The target is L-dopachrome isomerase from Bdelloidea.

Target sequence: MPYLTVQTNVADSQITNDFLKQLSAKVAQSLGKPETYVAVHVVAGQKLFFSGTNDPAAVMELTSIGLPTNKTASISKEIMSLFEEKLNIQTSRIYIKFTNIAGNMMGWDKGTF

Starting antibody Fv, with each chain numbered sequentially: VH: EVQLVQSGAEVKKPGESLKISCKGSGYFFKAVRIGWVRQMPGKGLEWMGDIEPSFGKIYYSEKFKVQVTISADKSISTAYLQWSSLKASDTAMYYCARLNILATYAYDYWGQGTLVTVSS VL: DIVMTQTPLSLSVTPGQPASISCRSSQSVRYSSFFDYFHWYLQKPGQSPQLLIYEASERFEGVPDRFSGSGSGTDFTLKISRVEAEDVGVYYCMQNVNNTATFGQGTKVEIK

This is the structural model for those sequences.
């Protein structure tokens, strides 16, 4: 049930289906969870300032049931490295908020987990 | 609290059919896998298969694939293990267990077991 | 199928002494860089199995800290730092890396 949201000021055309496939797989691997329940959502072309400038940046939230809270630094590194490599966003201009939730707080298929 | 409650013990003759059940409560039945595990008298644990009710996927051990049928009824949160024709060698304890794909990816809660005895 | 081989198959331990159980898989059970789909269970006499350790090294909720798991890939170890009377039973390793599972043969632990 990993759900990654990304808002970024990079152009929409830079967010390809191939990038989304790589991001979805990265989220699954980083959390040690099957990709079957992974959702990734990237909103590009946004008005976004970081450190007072509109240079390339991103703000993210990764929500999951059973988030490995002792591994969030490693997860941060793996996700940010993909954005640096593929989208040329400096990792110092990326925030990721990690949210660990109970199963009954994530709705799916007319119920909760 | 998470509970898996299995149907009661069965005494059967060779050639008869049987369907045993595993009813879950305290979690969303569609969001997990339910596995079946055989333990023959005095022997170890043998994985038989899993069902993932929401996607309708069933994963069988190759050994058990043609010997049993695994199914589920989501409306009553129940998984089933079924034989069309029992053999004496099917005498065993059968456990169901919840595979927690959310956190552990392991069988974290187990049913109490259903003893099946098949004899003439 | 991935074959899981436990050693020893039987272990007799003086109370308060450590115990160690090894499990080797015929193939890697690594899902990703940080995660092995490898677990330890205990079946106490007359009871259903219970989860002890998941993902090689993580203690399940309520499991005493005298239990620890280690290893990766193909070679795994369960350690009990001080064996107590309530630890008697059969210990099983299990892998489930490819949507199917296999158990080891079991290690019977007794108090002498």
């Amino acid at each position: 049930m990993p759900y990654l949201t990304v808002q970024t000021n990079v152009a929409d055309s830079q967010i390809t289906n191939d990038f989304l496939k790589q991001l979805s797989a990265k989220v699954a691997q980083s959390l040690g969870k099957p990709e079957t329940y992974v959702a990734v959502h990237v909103v590009a072309g946004q008005k976004l300032f970081f450190s007072g400038t509109n240079d390339p940046a991103a703000v993210m939230e990764l929500t999951s049931i059973g988030l490995p809270t002792n591994k969030t630094a490693s997860i941060s590194k793996e996700i940010m490295s993909l954005f640096e490599e593929k989208l040329n966003i400096q990792t110092s201009r990326i925030y990721i908020k990690f949210t660990n939730i109970a199963g009954n707080m994530m709705g799916w298929d007319k119920g909760t987990f | 609290e998470v509970q898996l409650v299995q149907s009661g013990a069965e005494v059967k003759k060779p050639g008869e059919s049987l369907k045993i059940s595993c009813k879950g409560s305290g979690y969303f039945f569609k969001a997990v896998r339910i596995g079946w595990v055989r333990q023959m008298p005095g022997k170890g644990l043998e994985w038989m298969g899993d069902i993932e009710p929401s996607f309708g996927k069933i994963y069988y051990s190759e050994k058990f694939k043609v010997q049993v049928t695994i199914s589920a009824d989501k409306s009553i949160s129940t998984a089933y293990l079924q034989w069309s024709s029992l053999k004496a060698s099917d005498t065993a304890m059968y456990y169901c267990a919840r595979l927690n794909i959310l956190a552990t990816y392991a069988y974290d809660y187990w049913g109490q077991g259903t003893l099946v005895t098949v004899s003439s | 199928d991935i074959v899981m081989t436990q050693t020893p198959l039987s272990l007799s331990v003086t109370p308060g002494q450590p115990a160690s159980i090894s499990c080797r898989s015929s193939q890697s059970v690594r899902y990703s860089s940080f995660f092995d789909y490898f677990h330890w269970y205990l079946q106490k006499p007359g009871q259903s199995p219970q989860l002890l350790i998941y993902e090689a090294s993580e203690r399940f909720e309520g499991v005493p800290d005298r239990f620890s798991g280690s290893g990766s890939g193909t070679d795994f170890t369960l350690k009990i730092s001080r064996v107590e009377a309530e630890d008697v039973g059969v210990y099983y390793c299990m892998q489930n890396v490819n949507n199917t599972a296999t158990f080891g043969q079991g290690t019977k632990v007794e108090i002498k």

All structures and effects here come from computed predictions of the interface, not from measurement.

The first mutant carries heavy A103→E, in CDR-H3, with no predicted effect on binding. The alanine only grazes target K33, whereas the longer glutamate reaches target G66. That added contact brings no evident benefit, and the starting design remains the parent, the best design so far on which each edit is made.

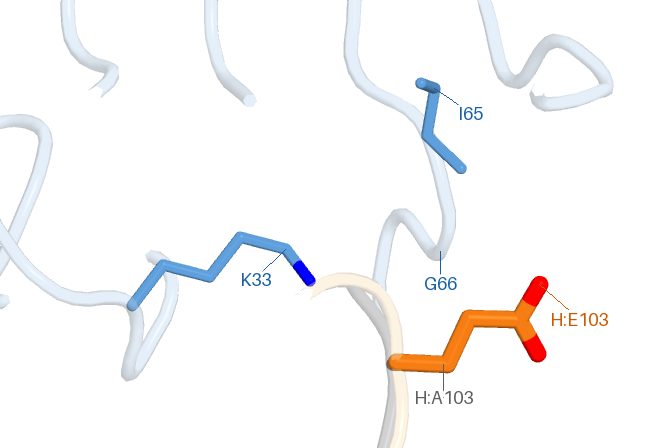
Heavy A103→E is shown with the old side chain in gray, the new one in orange, and target K33, I65 and G66 in blue. These views use one predicted model apiece and draw its polar contacts as dashes; the text goes by what most predictions agree on, which may be fewer bonds.

For light Y37→R, in CDR-L1, the takeaway is that predicted binding improves. Tyrosine and arginine both hydrogen-bond to the backbone of target G32, so the explanation may lie nearby. Light F35 gains a contact with target P68, and light E58 a hydrogen bond to target N70, which plausibly outweigh the contact lost between heavy F28 and target W108. This mutant becomes the parent.

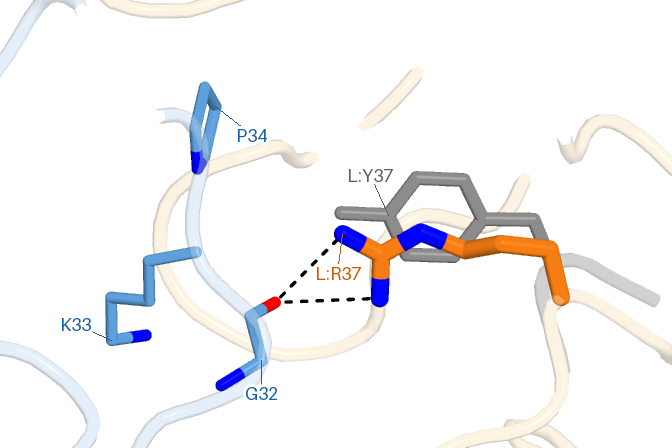
Light Y37→R is shown beside target G32, K33 and P34.

The predicted effect of light Y31→Q on binding is negative. This CDR-L1 tyrosine rests against target G32 and hydrogen-bonds to the backbone of target K33, while glutamine makes no lasting contact. Heavy-chain contacts with target W108 also fall away. Glutamine can form hydrogen bonds, but the rigid ring is probably what positions one here. The parent keeps its tyrosine.

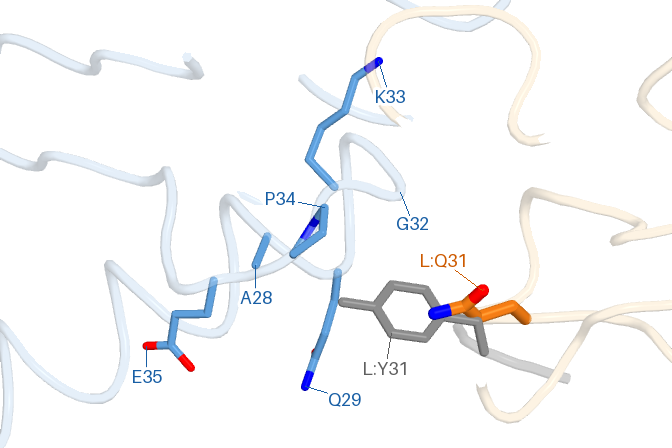
Light Y31→Q appears with target Q29, G32, K33 and P34.

Should light F35→I be adopted, the target is expected to be held more weakly. The phenylalanine, also in CDR-L1, spans two stretches of the target, touching L31 and G32 in one and P68 and K71 in the other. Isoleucine retains only target L31. New contacts from light S33 and F34 apparently cannot replace the bridging ring, and the edit is dropped.

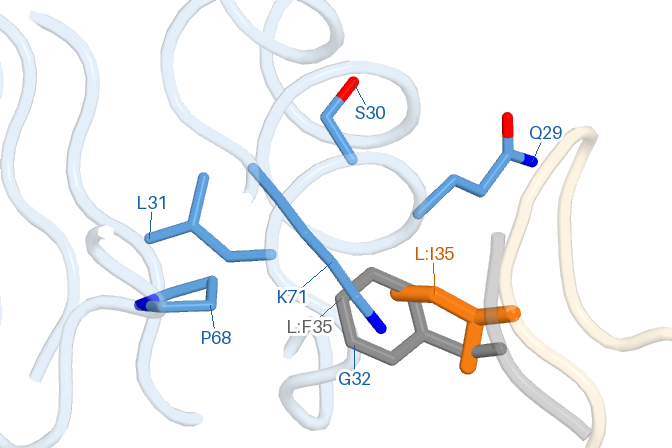
Light F35→I is drawn among target L31, G32, P68 and K71.

Light S32→R, in the same loop, is computed to be unfavorable for binding. Arginine still lies against target Q29 but loses the hydrogen bond that serine makes to its backbone. A short hydroxyl-bearing side chain seems better suited to so close a partner. Heavy K30 also loses its bonds to the backbone of target W108 and D109, and the parent stands.

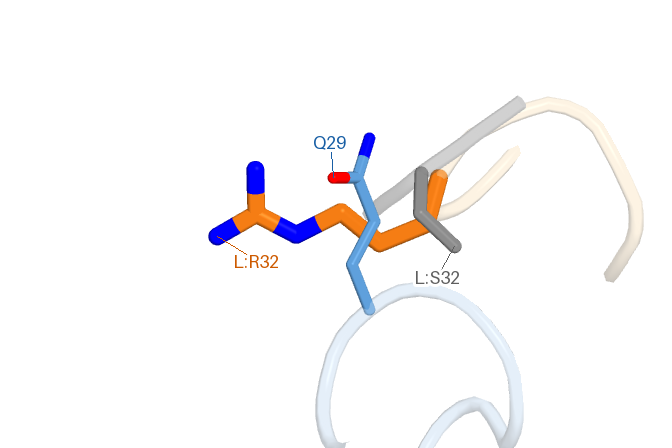
Light S32→R is shown next to target Q29.

With heavy F55→M, in CDR-H2, modelled binding holds steady. Methionine preserves the contacts with target T36 and Y37 but gives up target W108, as does heavy K30. A flexible hydrophobic side chain thus appears able to do much of the ring's work here. The edit is not carried forward.

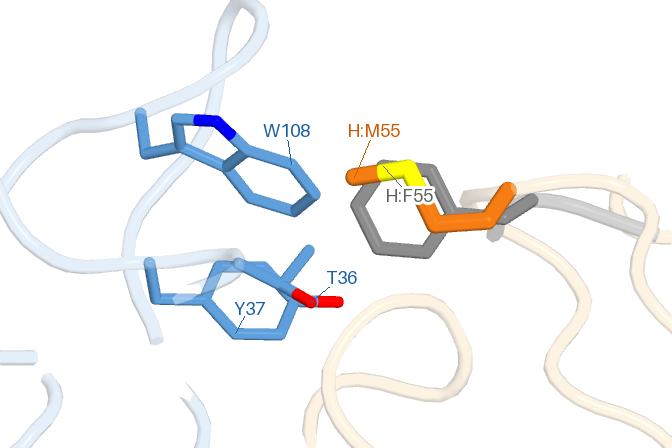
Heavy F55→M appears with target T36, Y37 and W108.

The computed effect of light F35→V on binding is strongly negative. Valine touches only target G32, leaving target L31, P68 and K71 without the ring, and heavy K30 loses target W108. Valine is smaller than isoleucine and costs more, which suggests that hydrophobicity is not enough without reach. The parent is unchanged.

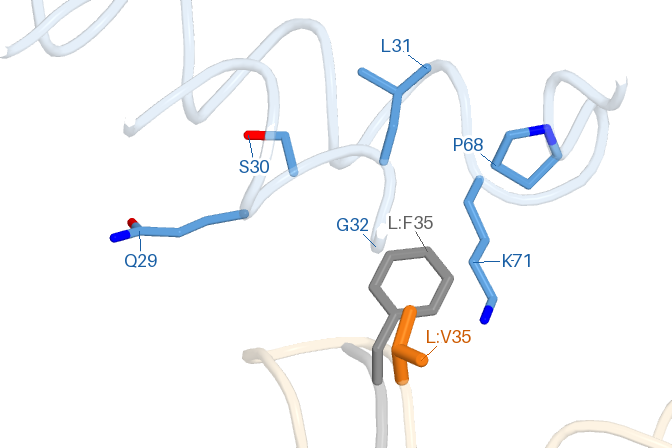
Light F35→V is drawn among target L31, G32, P68 and K71.

If light S32→E is adopted, the predicted hold on the target weakens. Like arginine, glutamate stays against target Q29 without bonding to its backbone, and several heavy CDR-H1 contacts are lost as well. Since opposite charges both do harm, the likelier cause is the loss of serine's small size and hydroxyl group. Serine stays.

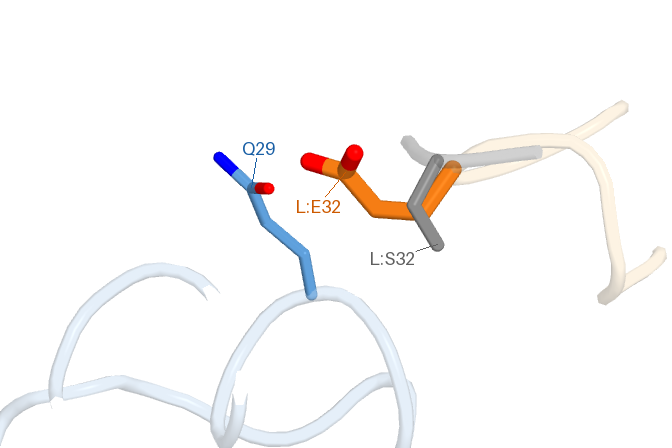
Light S32→E is shown next to target Q29.

Heavy F28→S, in CDR-H1, is predicted to be favorable for binding. The phenylalanine lies against target N104, T112 and F113. Serine keeps the contact with target F113 and adds a hydrogen bond to the backbone of target T112. Heavy K30 also settles against target F113, although it loses its bond to the backbone of target W108. A well-placed polar bond seems to be worth more than bulk here, and this mutant becomes the parent.

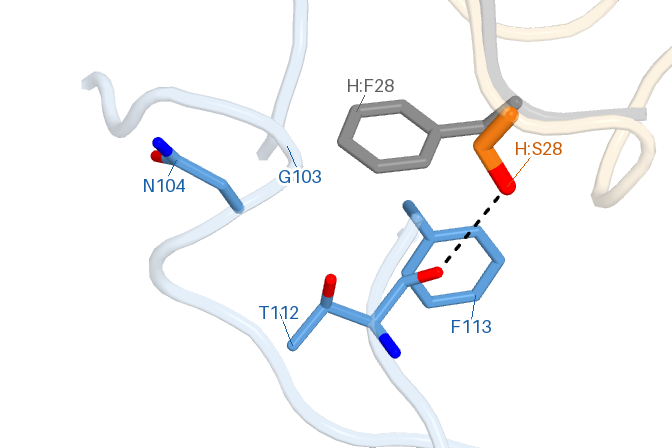
Heavy F28→S appears with target G103, N104, T112 and F113.

The takeaway for heavy F55→W is that predicted binding stays about level. Tryptophan covers target Y37 and W108, as phenylalanine does, and adds a hydrogen bond to target Y37. Such a bond need not pay, because polar groups must give up water to form it. Taken with the methionine mutant, this suggests a position that accepts various large hydrophobic residues. The parent retains phenylalanine.

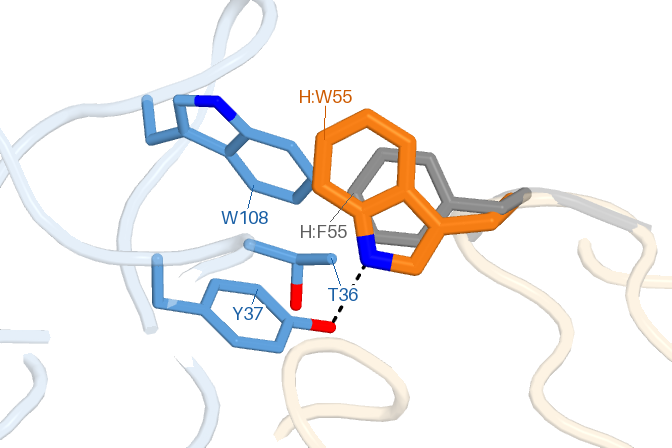
Heavy F55→W is shown beside target T36, Y37 and W108.

The modelled effect of light S33→I on binding is neutral. This CDR-L1 serine scarcely reaches E78 on a target helix. Isoleucine makes fuller contact with it, and light F34 picks up target S30. A nonpolar side chain probably gains little from lying against a charged glutamate, and the edit is set aside.

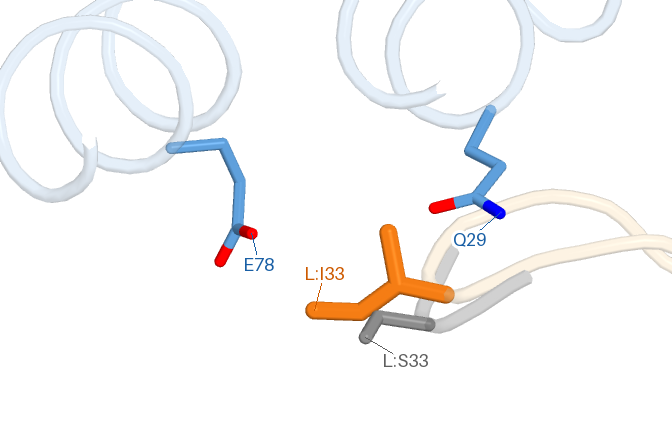
Light S33→I is drawn with target Q29 and E78.

Should light F34→A be adopted, the target is expected to be held about as tightly. The ring lies along target K71, S74 and E78, whereas alanine only brushes target K71. A new hydrogen bond from light S33 to target E78 may compensate, or the ring may simply contribute little. Either way, it is more dispensable than its neighbor, light F35. The parent stays as it is.

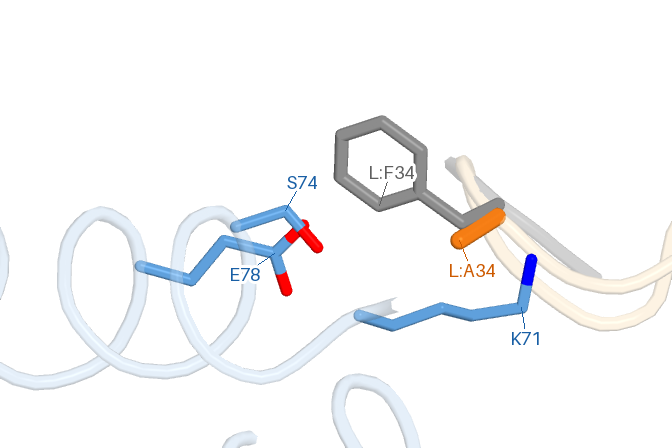
Light F34→A appears with target K71, S74 and E78.

Light S32→R, now made in the parent carrying heavy S28, is predicted to be strongly unfavorable. The hydrogen bond to the backbone of target Q29 disappears again. This time light Y31 also loses its bond to the backbone of target K33, and light E58 its salt bridge with target K71. These further light-chain losses may explain the larger penalty, and the edit is rejected.

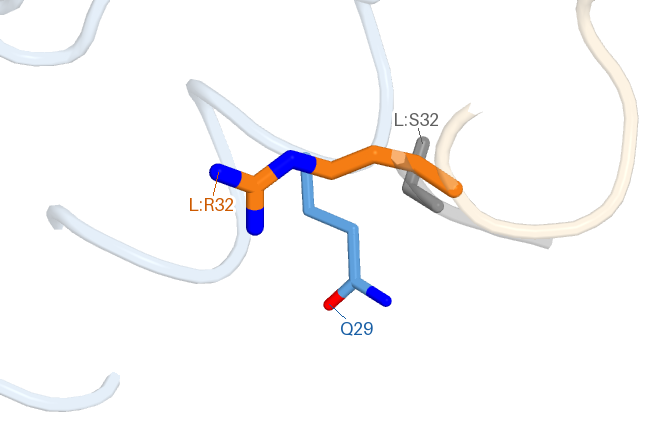
Light S32→R is drawn beside target Q29.

For heavy A103→E, made in the parent carrying light R37 and heavy S28, computed binding improves. Alanine grazes target K33, and glutamate makes only glancing contact with target K33, I65 and G66, so the contacts do not explain the gain. Attraction to the lysine is conceivable, but no salt bridge appears. The same edit is neutral in the starting design, so its value may depend on the other residues present. This mutant becomes the parent.

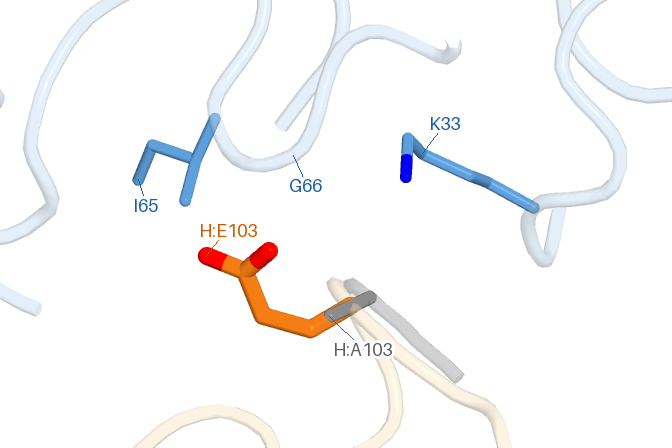
Heavy A103→E appears with target K33, I65 and G66.

The predicted effect of heavy S28→D on binding is strongly negative. Aspartate loses the hydrogen bond to the backbone of target T112 and hardly meets target F113. Elsewhere, heavy K30 loses target F113, heavy I101 loses target P34, and light E58 loses its bond to target N70. Unlike serine, a charged aspartate side chain cannot donate a hydrogen bond, and it lacks the nonpolar surface of phenylalanine, so it probably suits neither way of engaging this patch. Serine is kept.

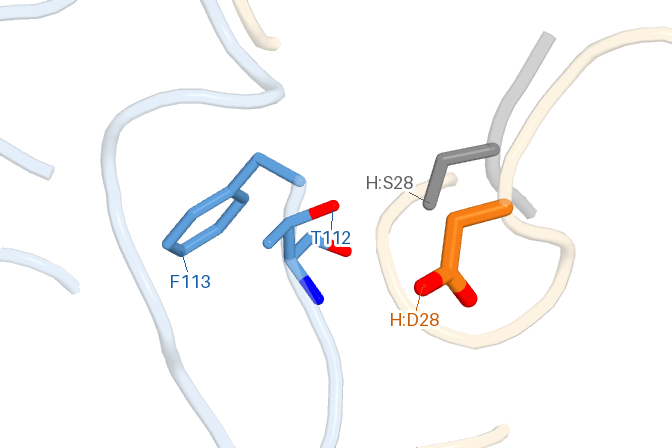
Heavy S28→D is shown beside target T112 and F113.

With light F35→L in place, the target is expected to be held far more weakly. Leucine keeps target K71 but loses target L31, G32 and P68. The bond from heavy S28 to target T112 and the salt bridge from light E58 to target K71 also vanish, despite new contacts elsewhere in CDR-L1. Even a large aliphatic residue seems unable to replace the flat ring, and the edit is discarded.

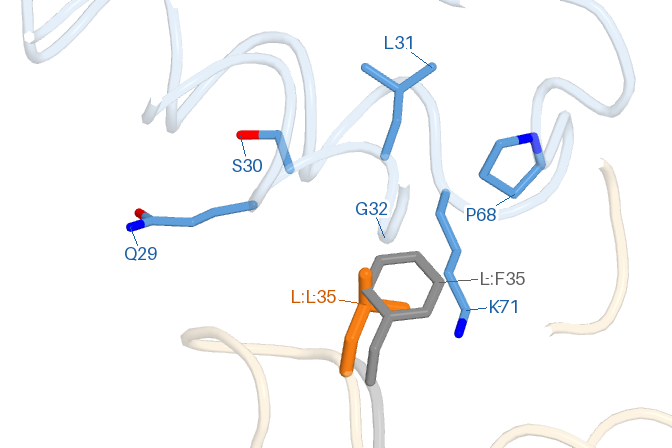
Light F35→L is drawn among target L31, G32, P68 and K71.

The best design combines light Y37→R, heavy F28→S and heavy A103→E. It is predicted to bind far better than the starting design, and its interface is modelled with confidence.

Final sequence: VH: EVQLVQSGAEVKKPGESLKISCKGSGYSFKAVRIGWVRQMPGKGLEWMGDIEPSFGKIYYSEKFKVQVTISADKSISTAYLQWSSLKASDTAMYYCARLNILETYAYDYWGQGTLVTVSS VL: DIVMTQTPLSLSVTPGQPASISCRSSQSVRYSSFFDRFHWYLQKPGQSPQLLIYEASERFEGVPDRFSGSGSGTDFTLKISRVEAEDVGVYYCMQNVNNTATFGQGTKVEIK

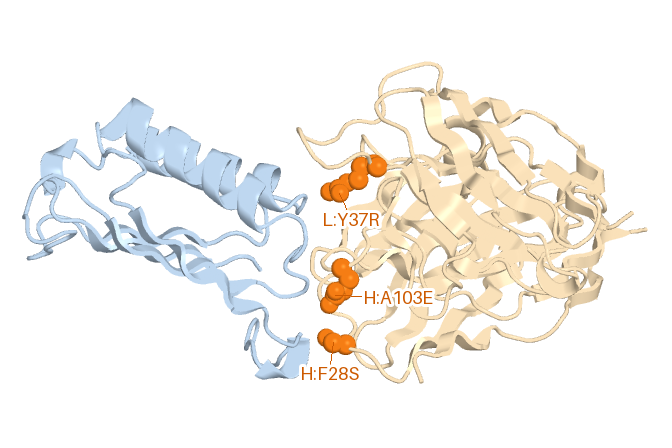
The whole final complex is shown with the target in pale blue, the binder in pale orange, and the side chains from light Y37→R, heavy F28→S and heavy A103→E as orange spheres.

The predictions favor a binder whose light CDR-L1 grips the target backbone from Q29 to K33. That calls for tyrosine at light 31, a small hydroxyl-bearing serine at light 32, and arginine in preference to tyrosine at light 37. An aromatic ring at light 35 ties this stretch to target P68 and K71, while light E58 pairs with target N70 and K71.

On the heavy chain, the predictions favor serine at 28, bonding to the backbone of target T112, and glutamate at 103 once the other two retained edits are present. Heavy 55 accepts phenylalanine, methionine or tryptophan against target Y37. Heavy I101 and L102 supply hydrophobic contacts around target M1, P34, Y37 and F113, although no mutant tests them. Light 33 and 34 tolerate the edits tried. The substitutions to avoid are glutamine at light 31, long charged residues at light 32, aliphatic residues at light 35 and aspartate at heavy 28.